# Reshaping a nanobody against a plasmid maintenance killer protein

Our target is the plasmid maintenance system killer protein from GvMRE, an endosymbiont of Glomus versiforme: MTAKKLFKDKDTEKVWNRIFVKKWSPSLQKKAWEEMTTLFAFAANLNQLKTIFGTDLEKLKGRRQGQHSIRVNDQFRLCFIWETGKVYQVELVDYHKERK

Our starting binder is a nanobody: QVQLVETGGGLVQTGGSLRLSCKASGRIDDIIFTGWFRQAPGKERDFVAKITHSSGSPTYADSVKGRFTISRDNASNMVYLLMNNLKPEDTAVYYCAAARRPDQRQPPRQAAVYWGQGTQVTVSS

The predicted pose of the binder on its target:
Amino acid sequence: MTAKKLFKDKDTEKVWNRIFVKKWSPSLQKKAWEEMTTLFAFAANLNQLKTIFGTDLEKLKGRRQGQHSIRVNDQFRLCFIWETGKVYQVELVDYHKERK
Amino acid sequence: QVQLVETGGGLVQTGGSLRLSCKASGRIDDIIFTGWFRQAPGKERDFVAKITHSSGSPTYADSVKGRFTISRDNASNMVYLLMNNLKPEDTAVYYCAAARRPDQRQPPRQAAVYWGQGTQVTVSS
Repeated sequence: MTAKKLFKDKDTEKVWNRIFVKKWSPSLQKKAWEEMTTLFAFAANLNQLKTIFGTDLEKLKGRRQGQHSIRVNDQFRLCFIWETGKVYQVELVDYHKERK
Repeated sequence: QVQLVETGGGLVQTGGSLRLSCKASGRIDDIIFTGWFRQAPGKERDFVAKITHSSGSPTYADSVKGRFTISRDNASNMVYLLMNNLKPEDTAVYYCAAARRPDQRQPPRQAAVYWGQGTQVTVSS
């Protein structure tokens, strides 16, 4: 099954594995890792994710229709697919640059 | 394995305060966050608050923001929930929960979440 990757890109996977990614600040990477651990801990229950993340969790529209995001800071979000209690294609995204 | 023991529940009048405590033992080095959940009769277990061990950063459910404070004492492996301005709606069994690091190399598994036995909080009118 080729569509079931946990991470969309290598850099997000490095952040999860605590391997430093030079293009991103240390504070961003630490915060993103913490948000990913919460996401993976409660991935089975979308309603619980909504409760835990509150307004930081949103369902995306447009080019990313079918995805959700978790706000990491004013500039970055974790985007992901949620299906039947599982999380896929996790990506740390500069959301200010993604409008195009 | 992680064992969690809650204390500090009880009966309190509306407007009162309680402090809940959660003592963790066992494989505590793998804990990523500790949190509190609550369950009222006939309802699902709801998130209350959590604290991330590495940063000390708290997160709160909207219903308790400004009234509840979560904190962690690293030396004692204790997590506390200070509950101020209690309301009858806060009546529930309160559970301490701890989440362990998931396997990083595989598709997501449900994280290992360990639960305490719960402590009753009752807020009277």

We number each chain sequentially, without antibody conventions. The site is mostly helical. It centers on the target's stretch from W33 to F42, with L6, W16 and the region from Q48 to I52 around it.

At the outset, the binder's CDR1 rests I32 and F33 against that central stretch, CDR2 hydrogen-bonds to target E34, and CDR3 reaches target W16 and A41. Framework phenylalanines cover target F42, T51 and I52.

All structures and binding effects here are computed, and none has been tested experimentally. We compare each trial with the baseline, the best design so far.

## A111→V

The predicted effect of A111→V on affinity is beneficial. In CDR3, alanine touches only target A41, whereas valine also reaches W16 and F40. Its branched side chain probably fills space beside those aromatic rings. This becomes the baseline.

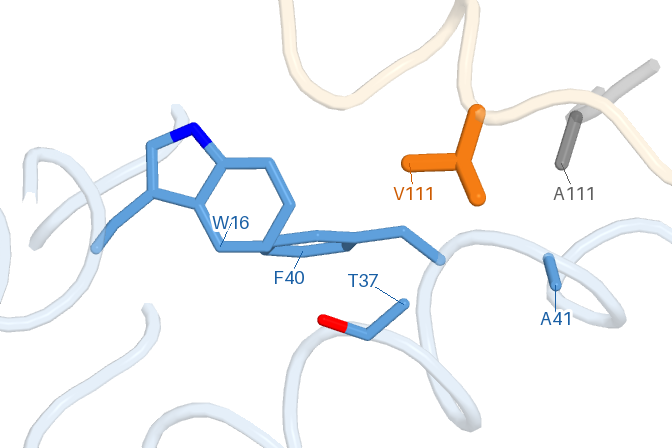
A111→V near target W16, T37, F40 and A41, with the old side chain gray, the new one orange and target residues blue. Only one of the repeated predictions is pictured each time, with dashes for its possible hydrogen bonds; some don't hold up in repeat predictions, and the text doesn't count them.

## T52→F

T52→F, in CDR2, is predicted to favor binding. Threonine only grazes target E34, while phenylalanine lies against it, and binder K50 now meets target T38. Glutamate has a nonpolar stem, which a broad ring may cover well. We carry F52 forward.

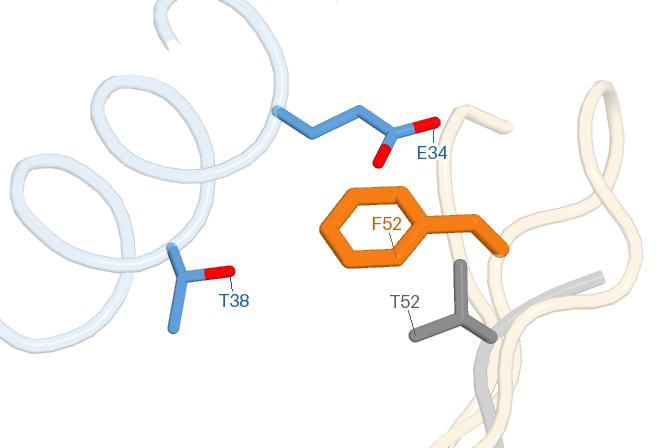
T52→F beside target E34 and T38.

## F52→L

Modelled with the target, the F52→L variant seems a much weaker binder. Leucine still touches target E34, but binder K50 leaves target T38 and binder S55 loses its hydrogen bond to E34. Hydrophobicity alone appears insufficient, and the ring's shape may support its neighbors. We keep F52.

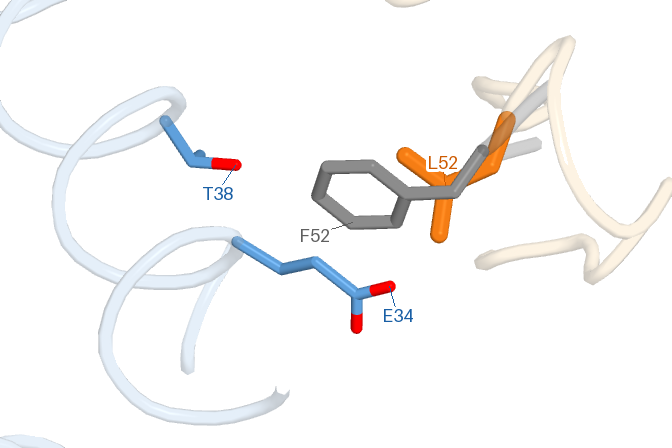
F52→L beside target E34 and T38.

## Q110→W

From Q110→W we expect no real effect on affinity. Neither side chain at this CDR3 position holds a steady target contact, although binder V113 gains one with target F42. The extra bulk seems to go unused, and the baseline stands.

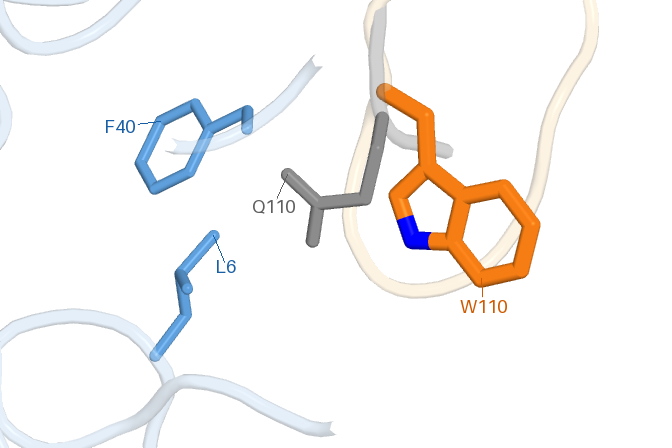
Q110→W with target L6 and F40.

## F52→R, P108→I and Q110→V

Together, F52→R, P108→I and Q110→V are predicted to disfavor binding. Arginine hydrogen-bonds to target T37, T38 and the E34 backbone, but binder S55 loses its bond to E34. In CDR3, isoleucine gives up proline's contact with target L6, and position 110 stays unengaged. New hydrogen bonds, then, don't guarantee a gain. We cannot single out a cause, and we keep none of these substitutions.

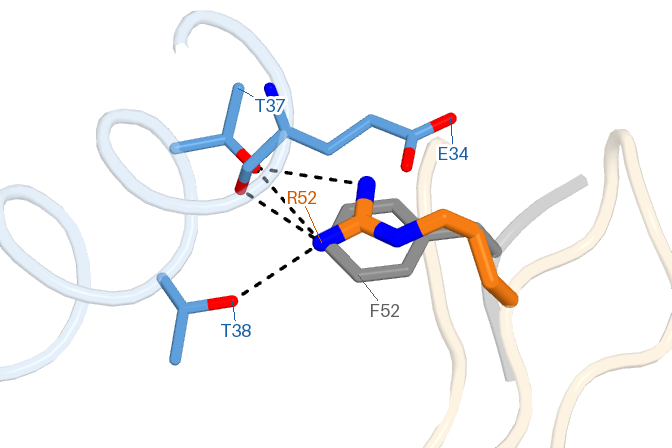
F52→R with target E34, T37 and T38.

## F33→P

The F33→P variant looks far weaker in the modelled complex. Phenylalanine in CDR1 spans target T37, T38, A41 and F42, and proline holds none of them. CDR2 makes new contacts, but hydrogen bonds from binder S55 and R45 disappear. We have probably removed a central anchor, so F33 stays.

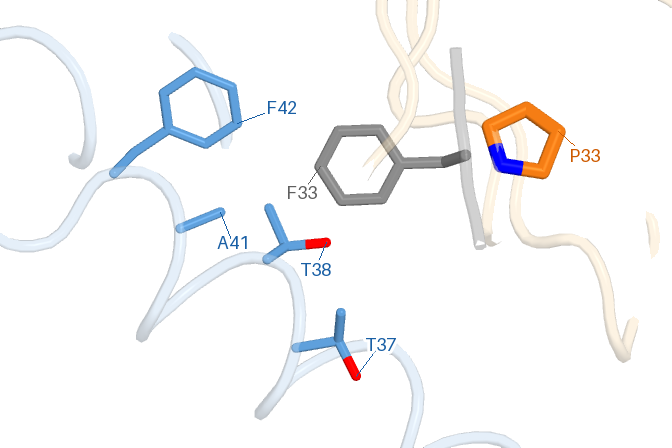
F33→P with target T37, T38, A41 and F42.

## P102→K

The expected effect of P102→K on affinity is negligible. Lysine drops proline's contact between CDR3 and target W16, and the backbone of binder R45 loses its hydrogen bond to target Q48. Those losses apparently cost little here. The baseline is unchanged.

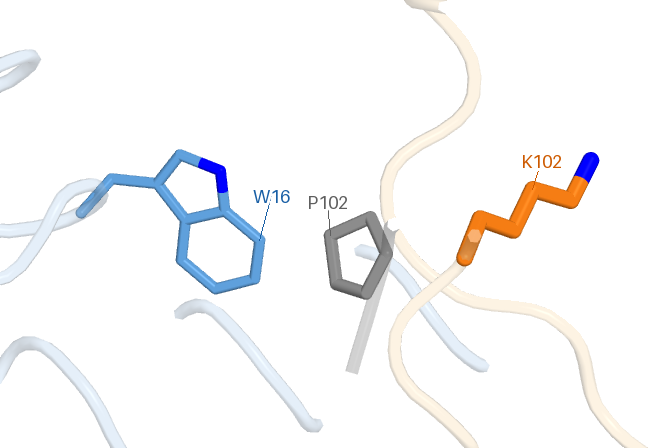
P102→K near target W16.

## F33→L, F52→E and V111→Y

Combining F33→L, F52→E and V111→Y strongly disfavors binding in the prediction. Leucine keeps only target T38 and F42, and tyrosine lacks valine's contacts with target W16 and T37. Glutamate puts a negative charge beside target E34, while binder R109 approaches the similarly positive target K86. Repulsion and poorer packing could both contribute. We discard the set.

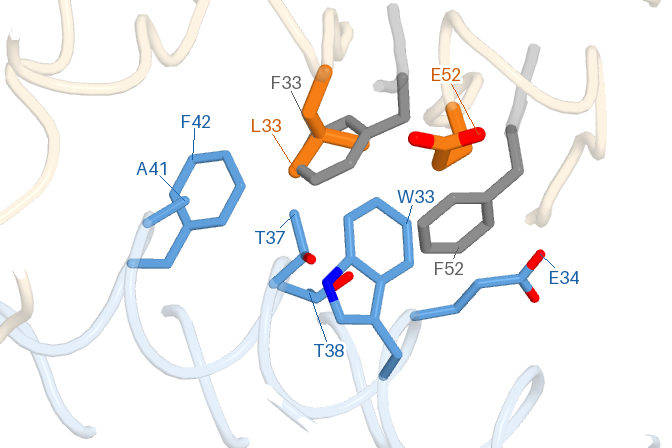
F33→L and F52→E with target W33, E34, T37, T38, A41 and F42.

## A99→V, R101→L and R109→P

With A99→V, R101→L and R109→P, all in CDR3, the modelled nanobody appears to bind more strongly. Valine firms up alanine's glancing contact with target A41, and leucine meets target W16 where arginine had no steady partner. Position 109 stays off the target, though proline may stiffen the loop. Binder Q110 gains target L6, while binder F33 lets go of A41.

Better nonpolar coverage is a plausible explanation, but we cannot divide the credit. All three substitutions enter the baseline.

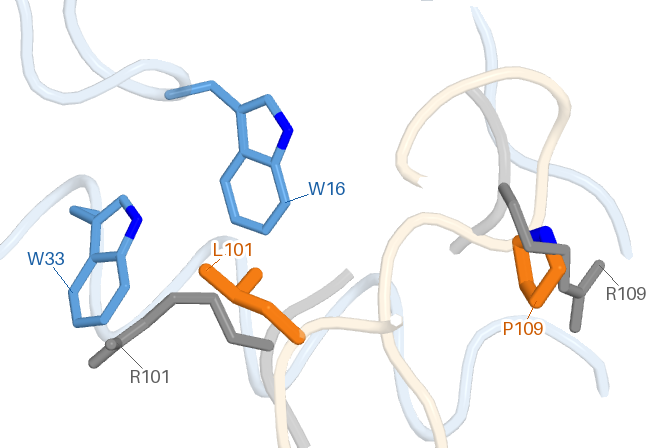
R109→P and R101→L with target W16 and W33.

## I32→F, F33→Y and V111→G

The predicted effect of I32→F, F33→Y and V111→G on affinity is severely detrimental. F32 preserves isoleucine's contacts with target W33 and T37, but tyrosine retains only target T38. Glycine abandons target W16 and F40 and scarcely reaches A41. The binder shifts on the target, perhaps because CDR1 and CDR3 lose grip together. We keep the baseline.

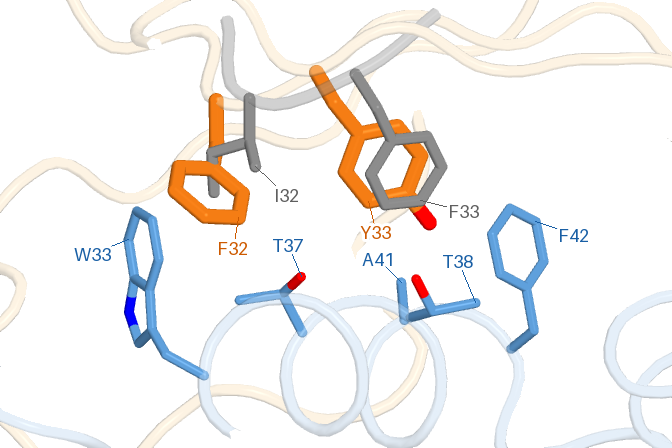
F33→Y and I32→F with target W33, T37, T38, A41 and F42.

## F33→L, F52→M and S54→G

F33→L, F52→M and S54→G together are expected to disfavor binding. Leucine merely brushes target T38 and F42, methionine maintains contact with target E34, and glycine loses serine's faint contacts with target K30 and E34. Giving up both rings may loosen the fit, and we leave this set behind.

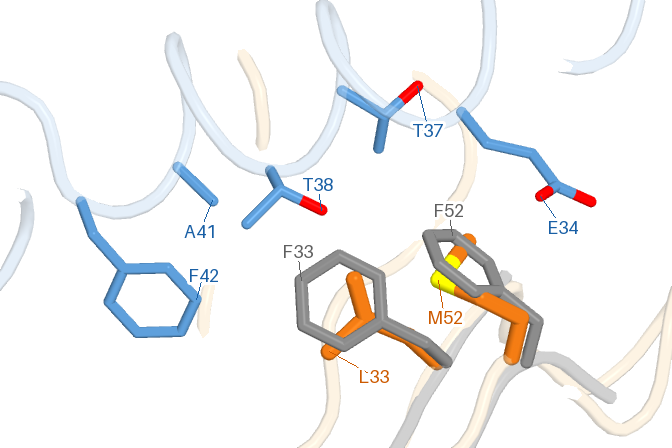
F33→L and F52→M with target E34, T37, T38, A41 and F42.

## I32→Q, F33→Y and V111→I

The model carrying I32→Q, F33→Y and V111→I is seemingly a much weaker binder. Isoleucine at 111 keeps valine's partners, target W16, F40 and A41. Glutamine and tyrosine, however, both lose target T37. That points toward the added polarity in CDR1, without proving it responsible. The baseline holds.

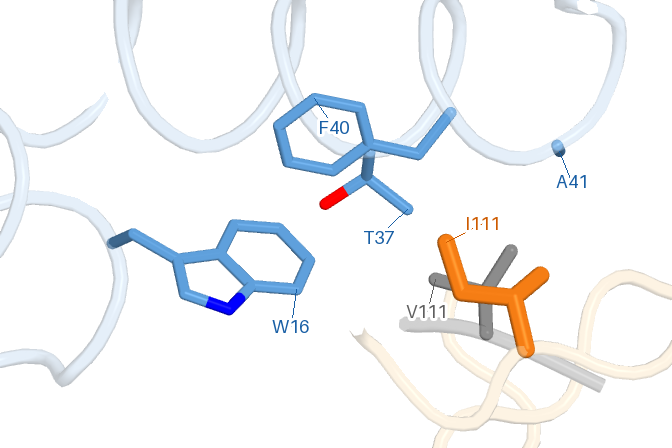
V111→I with target W16, T37, F40 and A41.

## T34→N

For T34→N, the computed effect on affinity is detrimental. Neither residue at this CDR1 position steadily touches the target, yet binder Q110 loses target L6 and F40. The effect may be indirect, perhaps through the nanobody's internal packing. We retain threonine.

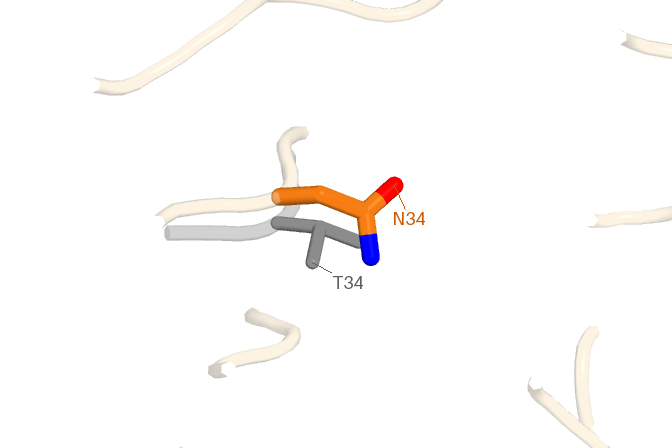
T34→N, with no target residue close enough to draw.

## F33→L, F52→M and Q110→S

We predict that F33→L, F52→M and Q110→S jointly disfavor binding. Leucine just skims target T38, methionine stays against target E34, and the short serine loses glutamine's contacts with target L6 and F40. Binder S54 gains a hydrogen bond to E34, which apparently cannot offset the thinner packing. None is kept.

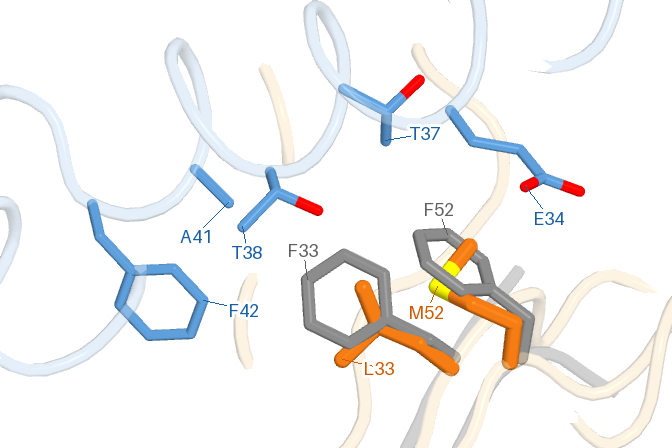
F33→L and F52→M with target E34, T37, T38, A41 and F42.

## D30→S

The D30→S variant seems no different as a binder when modelled. This CDR1 position has no steady target contact either way, so its charge probably matters little. A new hydrogen bond from binder E44 to target N45 brings no evident gain. D30 stays.

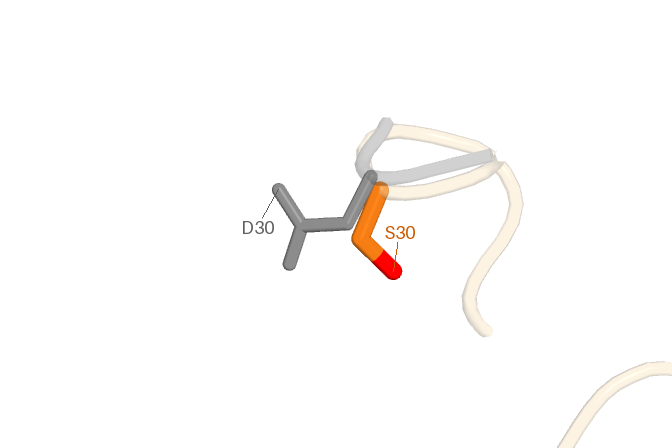
D30→S, with no target residue within drawing range.

## I28→T

No appreciable effect on affinity is expected from I28→T. Neither side chain engages the target, which may explain why this part of CDR1 tolerates a smaller, more polar residue. We continue with the same baseline.

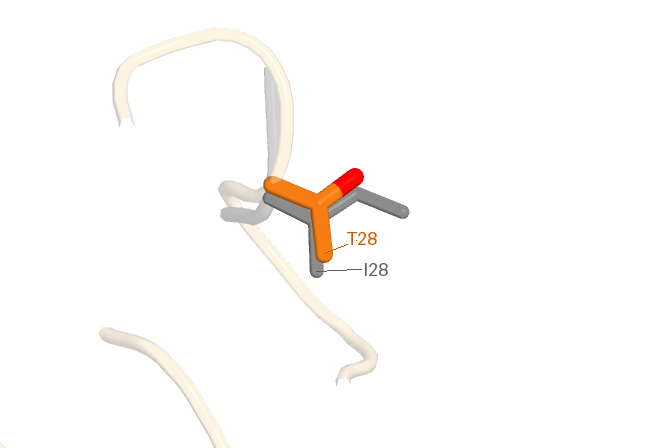
I28→T, with no target residue near enough to show.

## A112→E

A112→E, in CDR3, is predicted to work against binding. Neither residue contacts the target steadily, but the loop's contacts change: binder Q104 and P109 engage target W16, while binder Q110 releases target L6 and F40. The larger, charged side chain may disturb how the loop sits. We keep alanine.

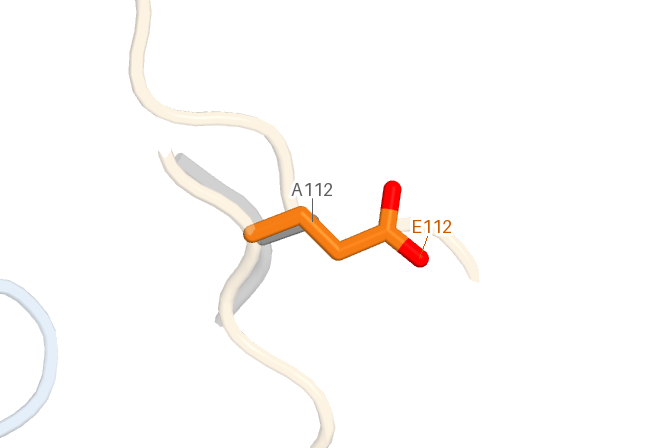
A112→E, with no target residue close enough to draw.

## P102→I

In the modelled complex, the P102→I variant appears to bind more weakly. In this baseline, position 102 has no steady target contact before or after. Binder V111 loses target W16 and binder Q110 loses target L6 and F40, while other CDR3 residues gain contacts. Lysine was tolerated in an earlier baseline, so the cause may be isoleucine's branched shape or the altered loop around it. Proline stays.

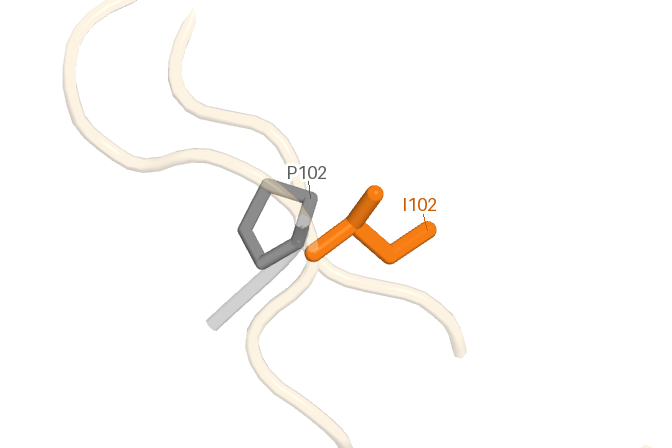
P102→I, with no target residue within drawing range.

## T59→N

The predicted effect of T59→N on affinity is essentially nil. Threonine in CDR2 only brushes target I52, so asparagine probably sacrifices little by losing that contact. The baseline remains.

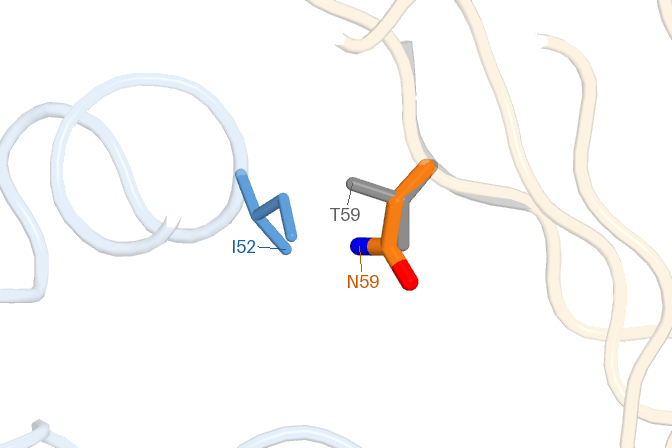
T59→N near target I52.

## What this target wants

Our best design carries T52→F, A99→V, R101→L, R109→P and A111→V. Its interface is modelled with confidence, and it is predicted to bind far better than the starting nanobody.

Its sequence is: QVQLVETGGGLVQTGGSLRLSCKASGRIDDIIFTGWFRQAPGKERDFVAKIFHSSGSPTYADSVKGRFTISRDNASNMVYLLMNNLKPEDTAVYYCAAVRLPDQRQPPPQVAVYWGQGTQVTVSS

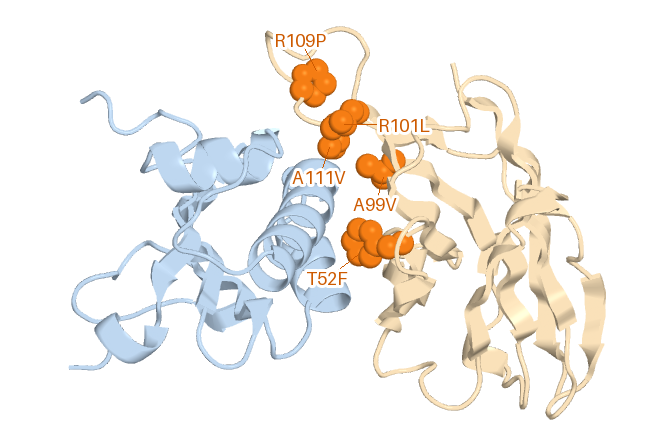
The final complex, with the target pale blue, the binder pale orange and the side chains that differ from the start as orange spheres.

The predictions favor close nonpolar packing along the target's central helix. Binder F33 covers target T37, T38 and F42, with binder I32 alongside on W33 and T37. At target E34, they favor a phenylalanine at binder position 52, next to a hydrogen bond from S55. Framework residues F37, F47 and W115 extend the coverage over target F42, Q48 and I52.

In CDR3, they favor moderately sized aliphatic side chains against target W16, F40 and A41. The evidence is clearest for V111, since V99 and L101 arrive together with P109. Binder Q110 adds contact with target L6 and F40, and several designs predicted to be weaker lose it.

The models argue against replacing the binder's F33 or F52 and, less directly, against placing negative charge beside target E34. Binder positions 28, 30 and 59 tolerate the substitutions tried. The predictions favor leaving binder T34, P102 and A112 alone, even though none steadily touches the target.